The target is serine acetyltransferase from Gemmatimonas.

Target sequence: MSIVCRCSSGRDSVIHSLPHAITSDVSVSAPAALSNWRDFLVSLREERTRCDAPRPLRAMAEEFALRALALLFPQFAHPSRLGADGVDDEASHLEALLRAAITPLMPDAESVVAEILDRLPAVHAMLMEDARTITAGDPAAGSIEEVIISYPGFLATAVHRLSHELYLRDVPLFPRVLSEWAHRETGIDIHPGARIGAAFAIDHGTGVVIGETSEIGDRVRIYQGVTLGALAVSKKLQNRKRHPTIGNDVVIYANATILGGTTHVGDHSVIGGNVWLTSSVPERSVVQFTSRVEPRPAPDADGNDDGNDDGIEFHI

Starting minibinder: MKLIVRSEGDKERAEETMRRARELQAQSGEPPRITLVLVYPDEDGKEHEDVVEISEAAHAALWN

The predicted pose of the binder on its target:
């Protein structure tokens, strides 16, 4: 039995007609609108009786993220649970929450819950290395604690490493719901399928998009607005490598766009800001965007300036 | 776009890459849009730059 309510129309079922305008007129001069509204409410009531009354998955994902962070990092822990004894309570609550969230979604949820918990020590170790890398690379960071508490790049990475563990175990729905919570909180959109190596740093972060089949090596730094995307988007590309591969020790500056499943950025490369890259570069490359700045021609002696000058085109 | 490649290779690798880049550009028939700069040490250990202008198609063929 699924926790997701399903209402599909067949040939004889058109229950998805919504009333467009419902007046507050006290007369019954519009029986179809009144009947449509009453019939619509009946149909909604019937849908609710066919759904199990599950806890909303979106709220559970938010709670899971916050409780996982509270367990892993004392900076997130509730003040009443800061002591050593609070660790057992947080661990028990996190386990119960994860079980409740995924048991309705898949038949072998208990083994997946155990596997996720067994992975948390390794996830924590990776996140500590991420926090150290963010701290070391940012002169404005006052401490590793400041990064853990307040940096959007750290929060997005933390949630991603959790959602990726769930993704790897084929948990339906929940990994993406979890990653989208982080996306809303931070402006950083990392698909749970993305494979990200150690010592990952997102700086500022707003507008970062990292697609499902992305592969990112170790010690990579990405600035705001960077996109790791596909060249073509269609359902035919589902389950195919369609996002780029980033090597080790790469820096990708603000608003660069890198596209394509065969696009590889070699180790130790630097991708400059606003670069548009759709094919590979070898290791130790520096890619720079350049813009052309040319003086506008002066109006001729007749004062004609219709705004049409040769060789200037603007593309979007 | 300017692509600067620093190679740990020698002059012979840089010359071969430049030769391939020029050949691919000639075959492409497209106008160049990418400035490829190869940086390598010379026989005295000093950095030298070789520059070629190539199309996007030639660039893709060179590195893919």
């Amino acid at each position: 039995m699924s926790i997701v309510c399903r209402c599909s129309s067949g040939r004889d079922s058109v229950i998805h007609s919504l009333p467009h305008a419902i007046t507050s007129d006290v007369s019954v001069s519009a029986p179809a609108a009144l009947s449509n509204w009453r019939d619509f409410l009946v149909s909604l009531r019937e849908e609710r009786t066919r759904c199990d009354a599950p806890r909303p998955l979106r709220a559970m994902a938010e709670e899971f993220a916050l409780r996982a962070l509270a367990l892993l990092f004392p900076q997130f822990a509730h003040p009443s649970r800061l002591g050593a004894d609070g660790v057992d309570d947080e661990a028990s609550h996190l386990e119960a929450l994860l079980r409740a969230a995924i048991t309705p979604l898949m038949p072998d949820a208990e083994s997946v819950v155990a596997e996720i918990l067994d992975r948390l020590p390794a996830v924590h170790a990776m996140l500590m290395e991420d926090a150290r890398t963010i701290t070391a690379g940012d002169p404005a960071a006052g401490s590793i604690e400041e990064v853990i508490i307040s940096y959007p790049g750290f929060l997005a990475t933390a949630v991603h490493r959790l959602s990726h563990e769930l993704y790897l175990r084929d948990v339906p729905l929940f990994p993406r719901v979890l990653s989208e919570w982080a996306h809303r909180e931070t402006g950083i959109d990392i698909h749970p399928g993305a494979r990200i190596g150690a010592a990952f740093a997102i700086d500022h972060g707003t507008g970062v998009v990292i697609g499902e089949t992305s592969e990112i090596g170790d010690r990579v730094r990405i600035y705001q607005g960077v996109t790791l995307g596909a060249l073509a988007v269609s359902k035919k590309l589902q389950n195919r490598k369609r996002h780029p591969t980033i090597g080790n020790d790469v820096v990708i500056y603000a608003n660069a766009t890198i596209l394509g499943g065969t696009t590889h950025v070699g180790d130790h490369s630097v991708i400059g800001g606003n670069v548009w890259l759709t094919s590979s570069v070898p290791e130790r490359s520096v890619v720079q965007f350049t813009s052309r700045v040319e003086p506008r021609p002066a109006p001729d002696a007749d004062g004609n300036d219709d705004g049409n000058d040769d060789g200037i085109e603007f593309h979007i | 776009m300017k692509l600067i490649v620093r190679s740990e290779g020698d002059k012979e690798r840089a010359e071969e890459t430049m030769r391939r880049a020029r050949e691919l550009q000639a075959q492409s028939g497209e106008p160049p849009r990418i400035t490829l700069v190869l940086v390598y040490p010379d026989e005295d250990g000093k950095e030298h730059e070789d520059v070629v202008e190539i199309s996007e198609a030639a660039h893709a063929a060179l590195w893919n």

All structures and binding outcomes here are computer predictions, not measurements.

## Positions 4 and 6

Does mutating the binder's isoleucine 4 to proline and arginine 6 to lysine raise affinity, lower it or leave it unchanged? In the starting design, our baseline, these strand residues form backbone hydrogen bonds with the target's Val286 and Arg284, respectively.

Predicted affinity falls sharply, and the candidate has no reliable placement. Proline lacks an amide hydrogen and probably disrupts strand pairing, though lysine may contribute.

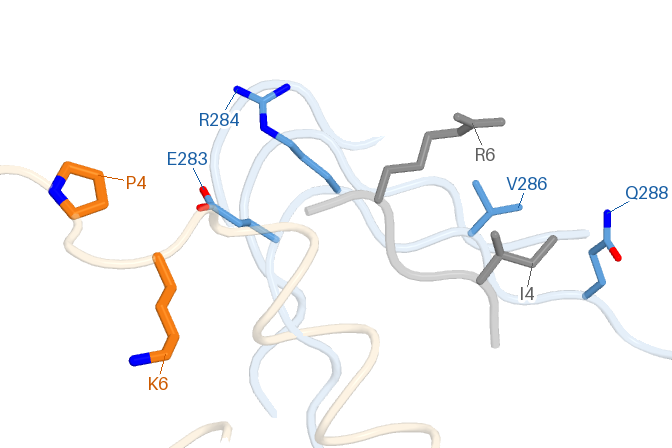
Isoleucine 4 to proline and arginine 6 to lysine on the baseline pose near target Arg284 and Val286, with old side chains gray, new ones orange and target residues blue. The close-ups each come from a single predicted structure, whose polar contacts are dashed; the text counts only contacts that most of the models share.

## Positions 1 and 2

Do methionine 1 to tyrosine and lysine 2 to leucine make a stronger or weaker binder? Met1 rests against target Leu277 and Val287, while Lys2 pairs backbones with target Gln288.

A weaker one is predicted, with uncertain placement. Rigid tyrosine may fit less well than flexible methionine, but the mutations are not tested separately.

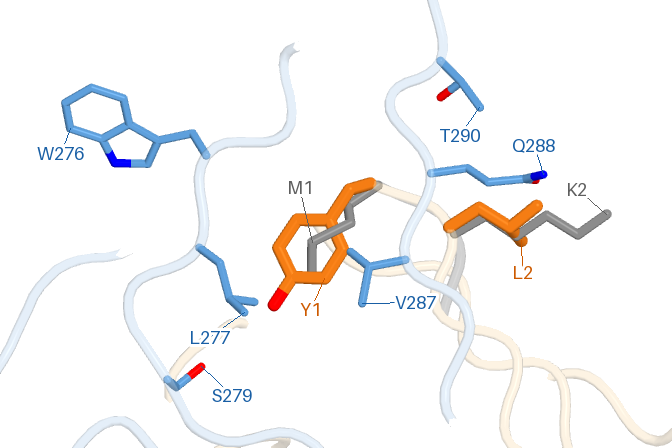
Methionine 1 to tyrosine and lysine 2 to leucine near target Leu277, Val287 and Gln288.

## Positions 60 and 63

Do alanine 60 to leucine and tryptophan 63 to methionine hold the target more firmly? On the binder's second helix, Ala60 grazes target Ser279 and Trp63 covers target Ser280 and Pro282.

No, far less firmly in the prediction, which settles on no clear arrangement. Aromatic rings stack well against proline, so losing one may hurt, as may leucine's bulk.

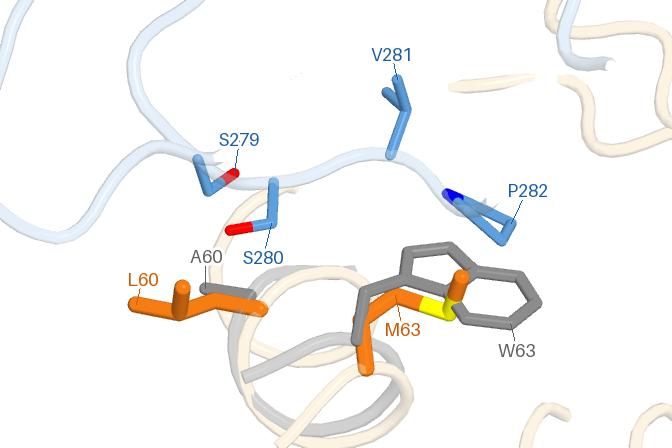
Alanine 60 to leucine and tryptophan 63 to methionine on the baseline pose near target Ser279, Ser280 and Pro282.

## Positions 2 and 50

Can I make lysine 2 to glutamate and aspartate 50 to glycine without losing binding? Lys2 pairs with target Gln288, while Asp50, in the third strand, has no lasting target contact.

Yes, predicted binding holds about steady. The binder shifts: Glu2 pairs with target Thr290 and forms a salt bridge with Arg292, while Gly50 makes no lasting contact. Met1 trades target Leu277 and Val287 for Phe289. Gains and losses seem to cancel, and the baseline stays.

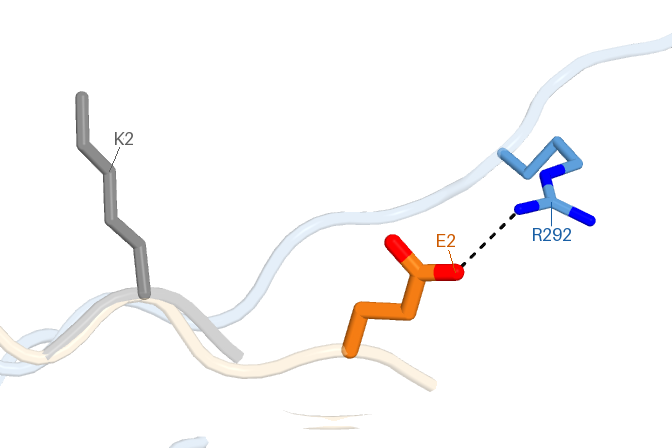
Lysine 2 to glutamate near target Arg292, with the old binder overlaid on the new pose.

## Positions 4, 6, 59 and 60

Is a candidate with isoleucine 4 to leucine, arginine 6 to asparagine, histidine 59 to asparagine and alanine 60 to leucine better, worse or equivalent? Ile4 and Arg6 pair with target Val286 and Arg284, His59 hydrogen-bonds to target Ser279 and Ser280, and Ala60 skims Ser279.

It is predicted to bind far worse, with no dependable docking. Leucine and asparagine favor strands less than the residues they replace, though the helix mutations could matter equally.

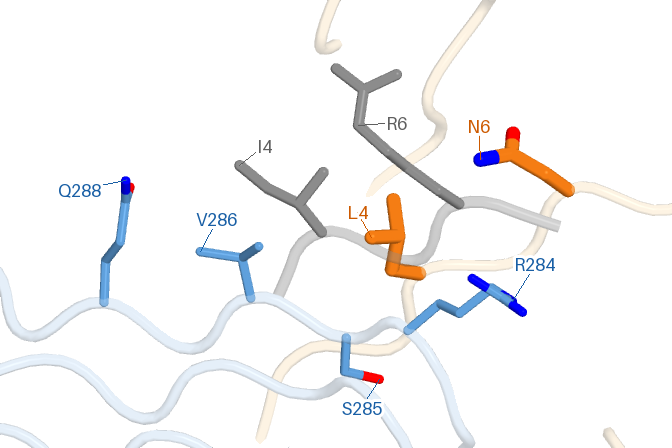
Isoleucine 4 to leucine and arginine 6 to asparagine on the baseline pose near target Arg284 and Val286.

## Positions 1 and 6

How do methionine 1 to histidine and arginine 6 to glutamate affect affinity? Met1 touches target Leu277 and Val287, and Arg6 pairs with target Arg284.

Computed affinity drops steeply, and the placement is unresolved. Polar histidine may suit that hydrophobic patch poorly, or the charge reversal may be responsible.

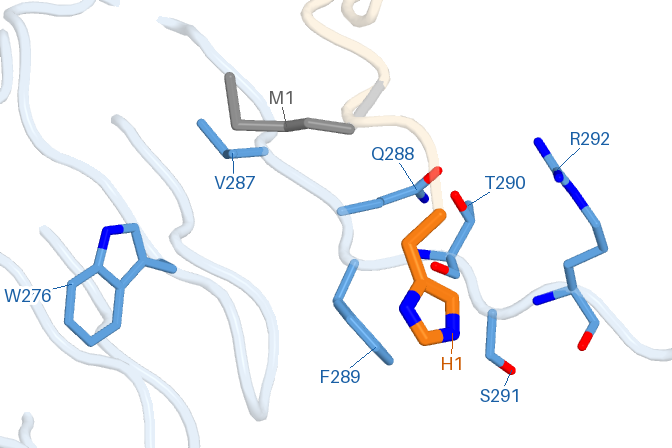
Methionine 1 to histidine on the baseline pose near target Trp276, Val287 and Phe289.

## Positions 2, 8, 50 and 59

Do lysine 2 to glutamate, glutamate 8 to aspartate, aspartate 50 to glycine and histidine 59 to tyrosine give a stronger or weaker binder? Lys2 pairs with target Gln288, Glu8 salt-bridges target Arg284, Asp50 has no regular partner, and His59 bonds to target Ser279 and Ser280.

A much weaker one is expected, with no convincing fit. Glu2 and Gly50 are tolerated together, so suspicion falls on the shorter Asp8 or bulkier Tyr59.

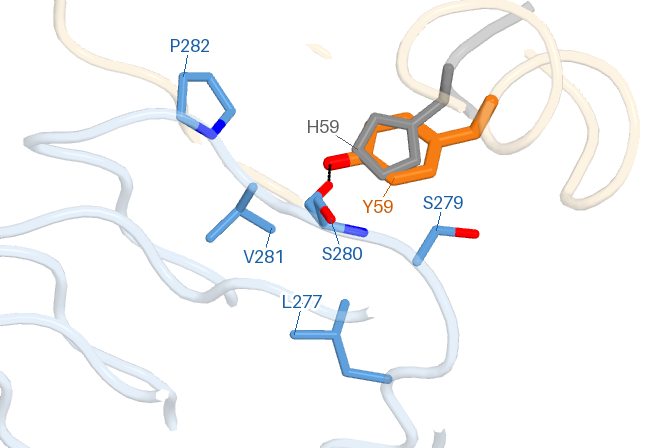
Histidine 59 to tyrosine near target Ser279 and Ser280.

## Positions 2, 7, 8 and 63

Is the target held more firmly with lysine 2 to arginine, serine 7 to threonine, glutamate 8 to lysine and tryptophan 63 to tyrosine? On the target, Lys2 pairs with Gln288, Glu8 salt-bridges Arg284 and Trp63 covers Ser280 and Pro282; Ser7 makes no consistent contact.

Yes, more firmly by prediction, and this becomes the baseline. Arg2 keeps its pairing, adds a hydrogen bond to target Gln288 and leans on Thr290. Lys8 salt-bridges target Glu283, Tyr63 keeps tryptophan's partners, and Thr7 still has none. The added contacts plausibly help, but no single mutation can be credited.

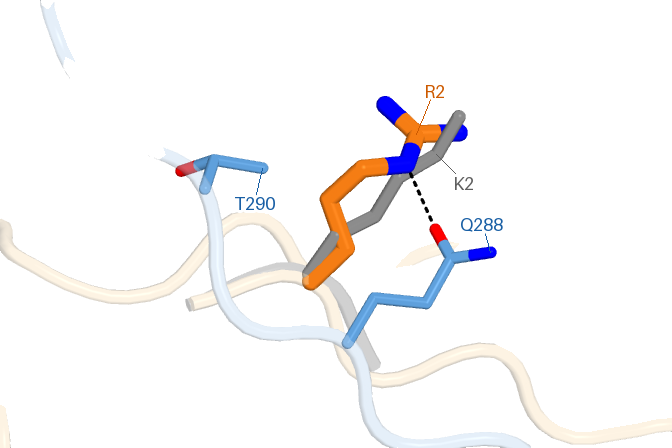
Lysine 2 to arginine beside target Gln288 and Thr290.

## Positions 4, 8, 60 and 63

Can I make isoleucine 4 to methionine, lysine 8 to asparagine, alanine 60 to asparagine and tyrosine 63 to isoleucine without losing binding? These residues respectively meet target Val286, Glu283, Ser279 (faintly), and Ser280 with Pro282.

No, predicted binding drops heavily, leaving the pose in doubt. Losing a salt bridge and an aromatic ring together is a plausible cause.

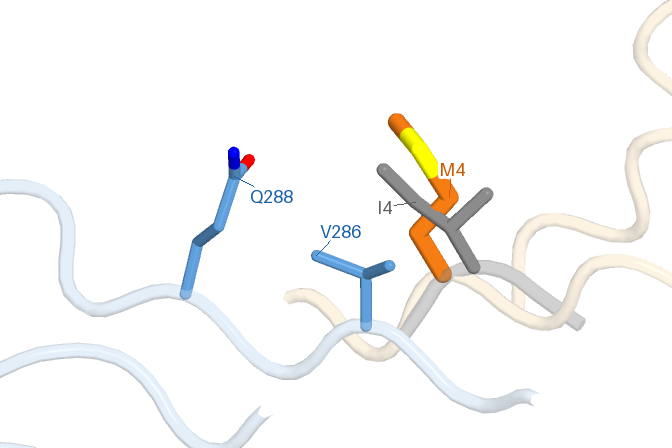
Isoleucine 4 to methionine near target Val286 and Gln288.

## Positions 2 and 8

Do arginine 2 to phenylalanine and lysine 8 to glutamate make a better, worse or equivalent binder? Arg2 engages target Gln288 and Thr290, and Lys8 salt-bridges target Glu283.

A better one is predicted, and both mutations enter the baseline. The strand slides two residues along the target. Phe2 pairs with and rests on target Thr290, while Glu8 pairs backbones with Arg284. Met1 now meets target Trp276 and Phe289, and Leu3 reaches Val275. Longer pairing and new hydrophobic partners may explain the gain.

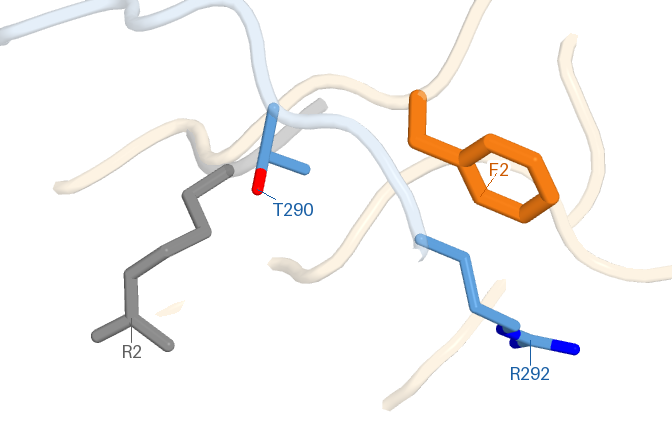
Arginine 2 to phenylalanine near target Thr290 and Arg292, with the old binder overlaid on the new pose.

## Positions 3 to 6

What happens to affinity with leucine 3 to phenylalanine, isoleucine 4 to methionine, valine 5 to alanine and arginine 6 to glutamate? Leu3 touches target Val275 and Val287, Val5 also touches Val287, and Ile4 and Arg6 pair with target Gln288 and Val286.

Predicted affinity is greatly reduced, and no trustworthy complex emerges. Phenylalanine may crowd the target's valines while alanine leaves a gap.

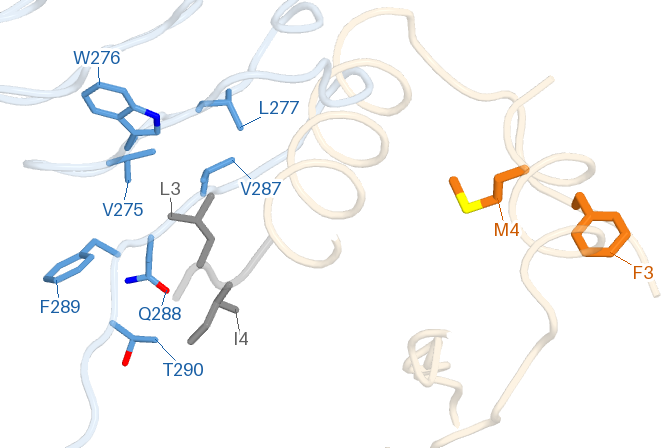
Leucine 3 to phenylalanine and isoleucine 4 to methionine on the baseline pose near target Val275, Val287 and Gln288.

## Positions 7 and 63

Do threonine 7 to alanine and tyrosine 63 to phenylalanine strengthen or weaken binding? Thr7 now touches target Pro282 and hydrogen-bonds to Ser285, while Tyr63 covers target Ser280 and Pro282.

They weaken it greatly in the prediction. Ala7 merely touches target Ser285, losing the hydrogen bond and the proline contact, whereas Phe63 keeps tyrosine's partners. That suggests threonine matters, although tyrosine's hydroxyl is also gone.

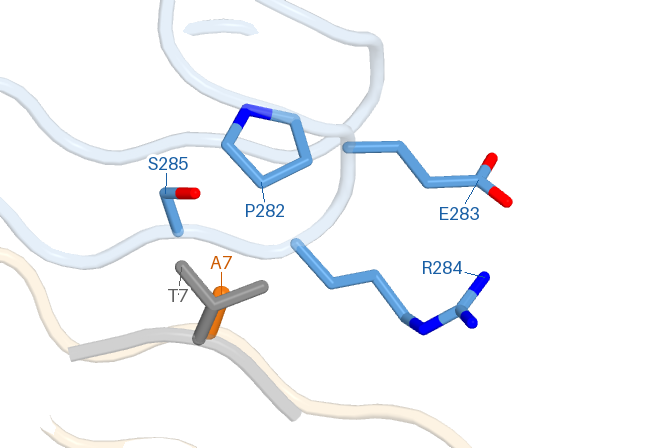
Threonine 7 to alanine near target Pro282 and Ser285.

## Positions 9 and 63

Do glycine 9 to methionine and tyrosine 63 to tryptophan tighten the hold on the target? Gly9, in a loop, has no persistent target contact, and Tyr63 lies against target Ser280 and Pro282.

Yes, the modelled hold is firmer, and this candidate becomes the baseline. Met9 gains no partner and Trp63 keeps the same two, so the contacts do not explain it. A broader ring or less flexible loop might help.

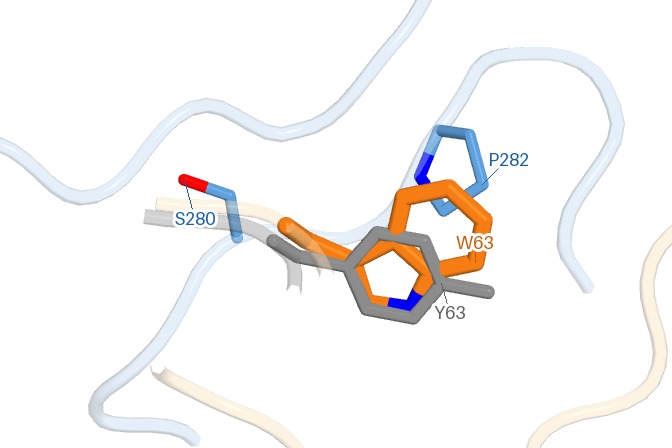
Tyrosine 63 to tryptophan beside target Ser280 and Pro282.

## Positions 1, 4, 6 and 7

Can I make methionine 1 to tyrosine, isoleucine 4 to serine, arginine 6 to histidine and threonine 7 to serine without losing binding? On the target, Met1 touches Trp276 and Phe289, Ile4 and Arg6 pair with Gln288 and Val286, and Thr7 meets Pro282 and Ser285.

No, binding is expected to fall sharply, with no settled position. Replacing two beta-branched residues with serine may loosen the strand, among other possible causes.

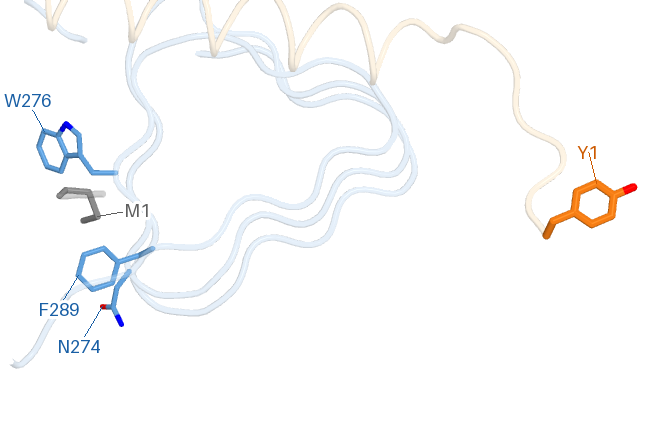
Methionine 1 to tyrosine on the baseline pose near target Trp276 and Phe289.

## Positions 2, 5, 7 and 59

Is a candidate with phenylalanine 2 to glutamate, valine 5 to isoleucine, threonine 7 to proline and histidine 59 to tyrosine better, worse or equivalent? These residues respectively contact target Thr290, Val287, Pro282 with Ser285, and Ser279.

It is predicted to be far worse, and cannot be placed reliably. Proline probably distorts the strand and lacks threonine's hydroxyl, while Tyr59 may crowd its site.

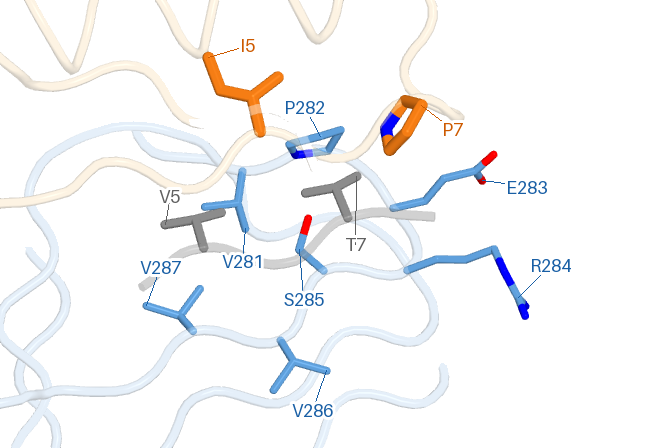
Threonine 7 to proline and valine 5 to isoleucine on the baseline pose near target Pro282, Ser285 and Val287.

## What does this target want?

The best design carries Phe2, Thr7 and Met9 as its only changes from the start, and is predicted to bind far better.

Final sequence: MFLIVRTEMDKERAEETMRRARELQAQSGEPPRITLVLVYPDEDGKEHEDVVEISEAAHAALWN

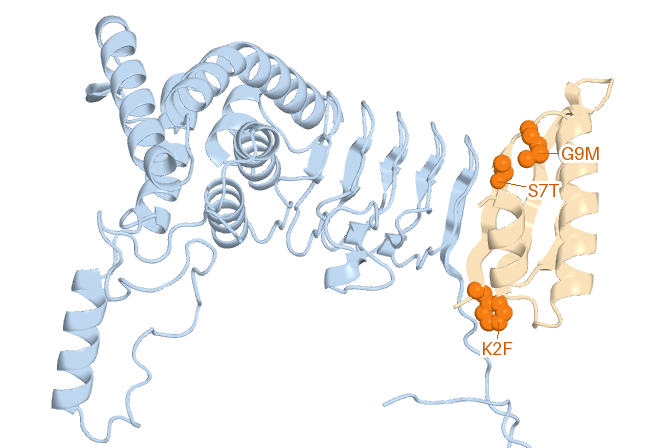
The final complex, with target pale blue, binder pale orange and side chains that differ from the start as orange spheres.

The predictions favor an unbroken strand whose Phe2, Ile4, Arg6 and Glu8 pair backbones with target Thr290, Gln288, Val286 and Arg284. Between them, they favor the aliphatic Met1, Leu3 and Val5 against target Val275, Trp276, Val287 and Phe289, and Thr7 for its hydrogen bond to target Ser285. At the binder's other end, they favor His59 and Asn64 bonding to target Ser279 and Ser280, and tryptophan or tyrosine at 63 over target Pro282.

They disfavor candidates with proline in the strand, larger residues at 60, a nonaromatic residue at 63, or replacements for Met1, Ile4, Arg6 or His59. Because every candidate combines mutations, these preferences remain inferences.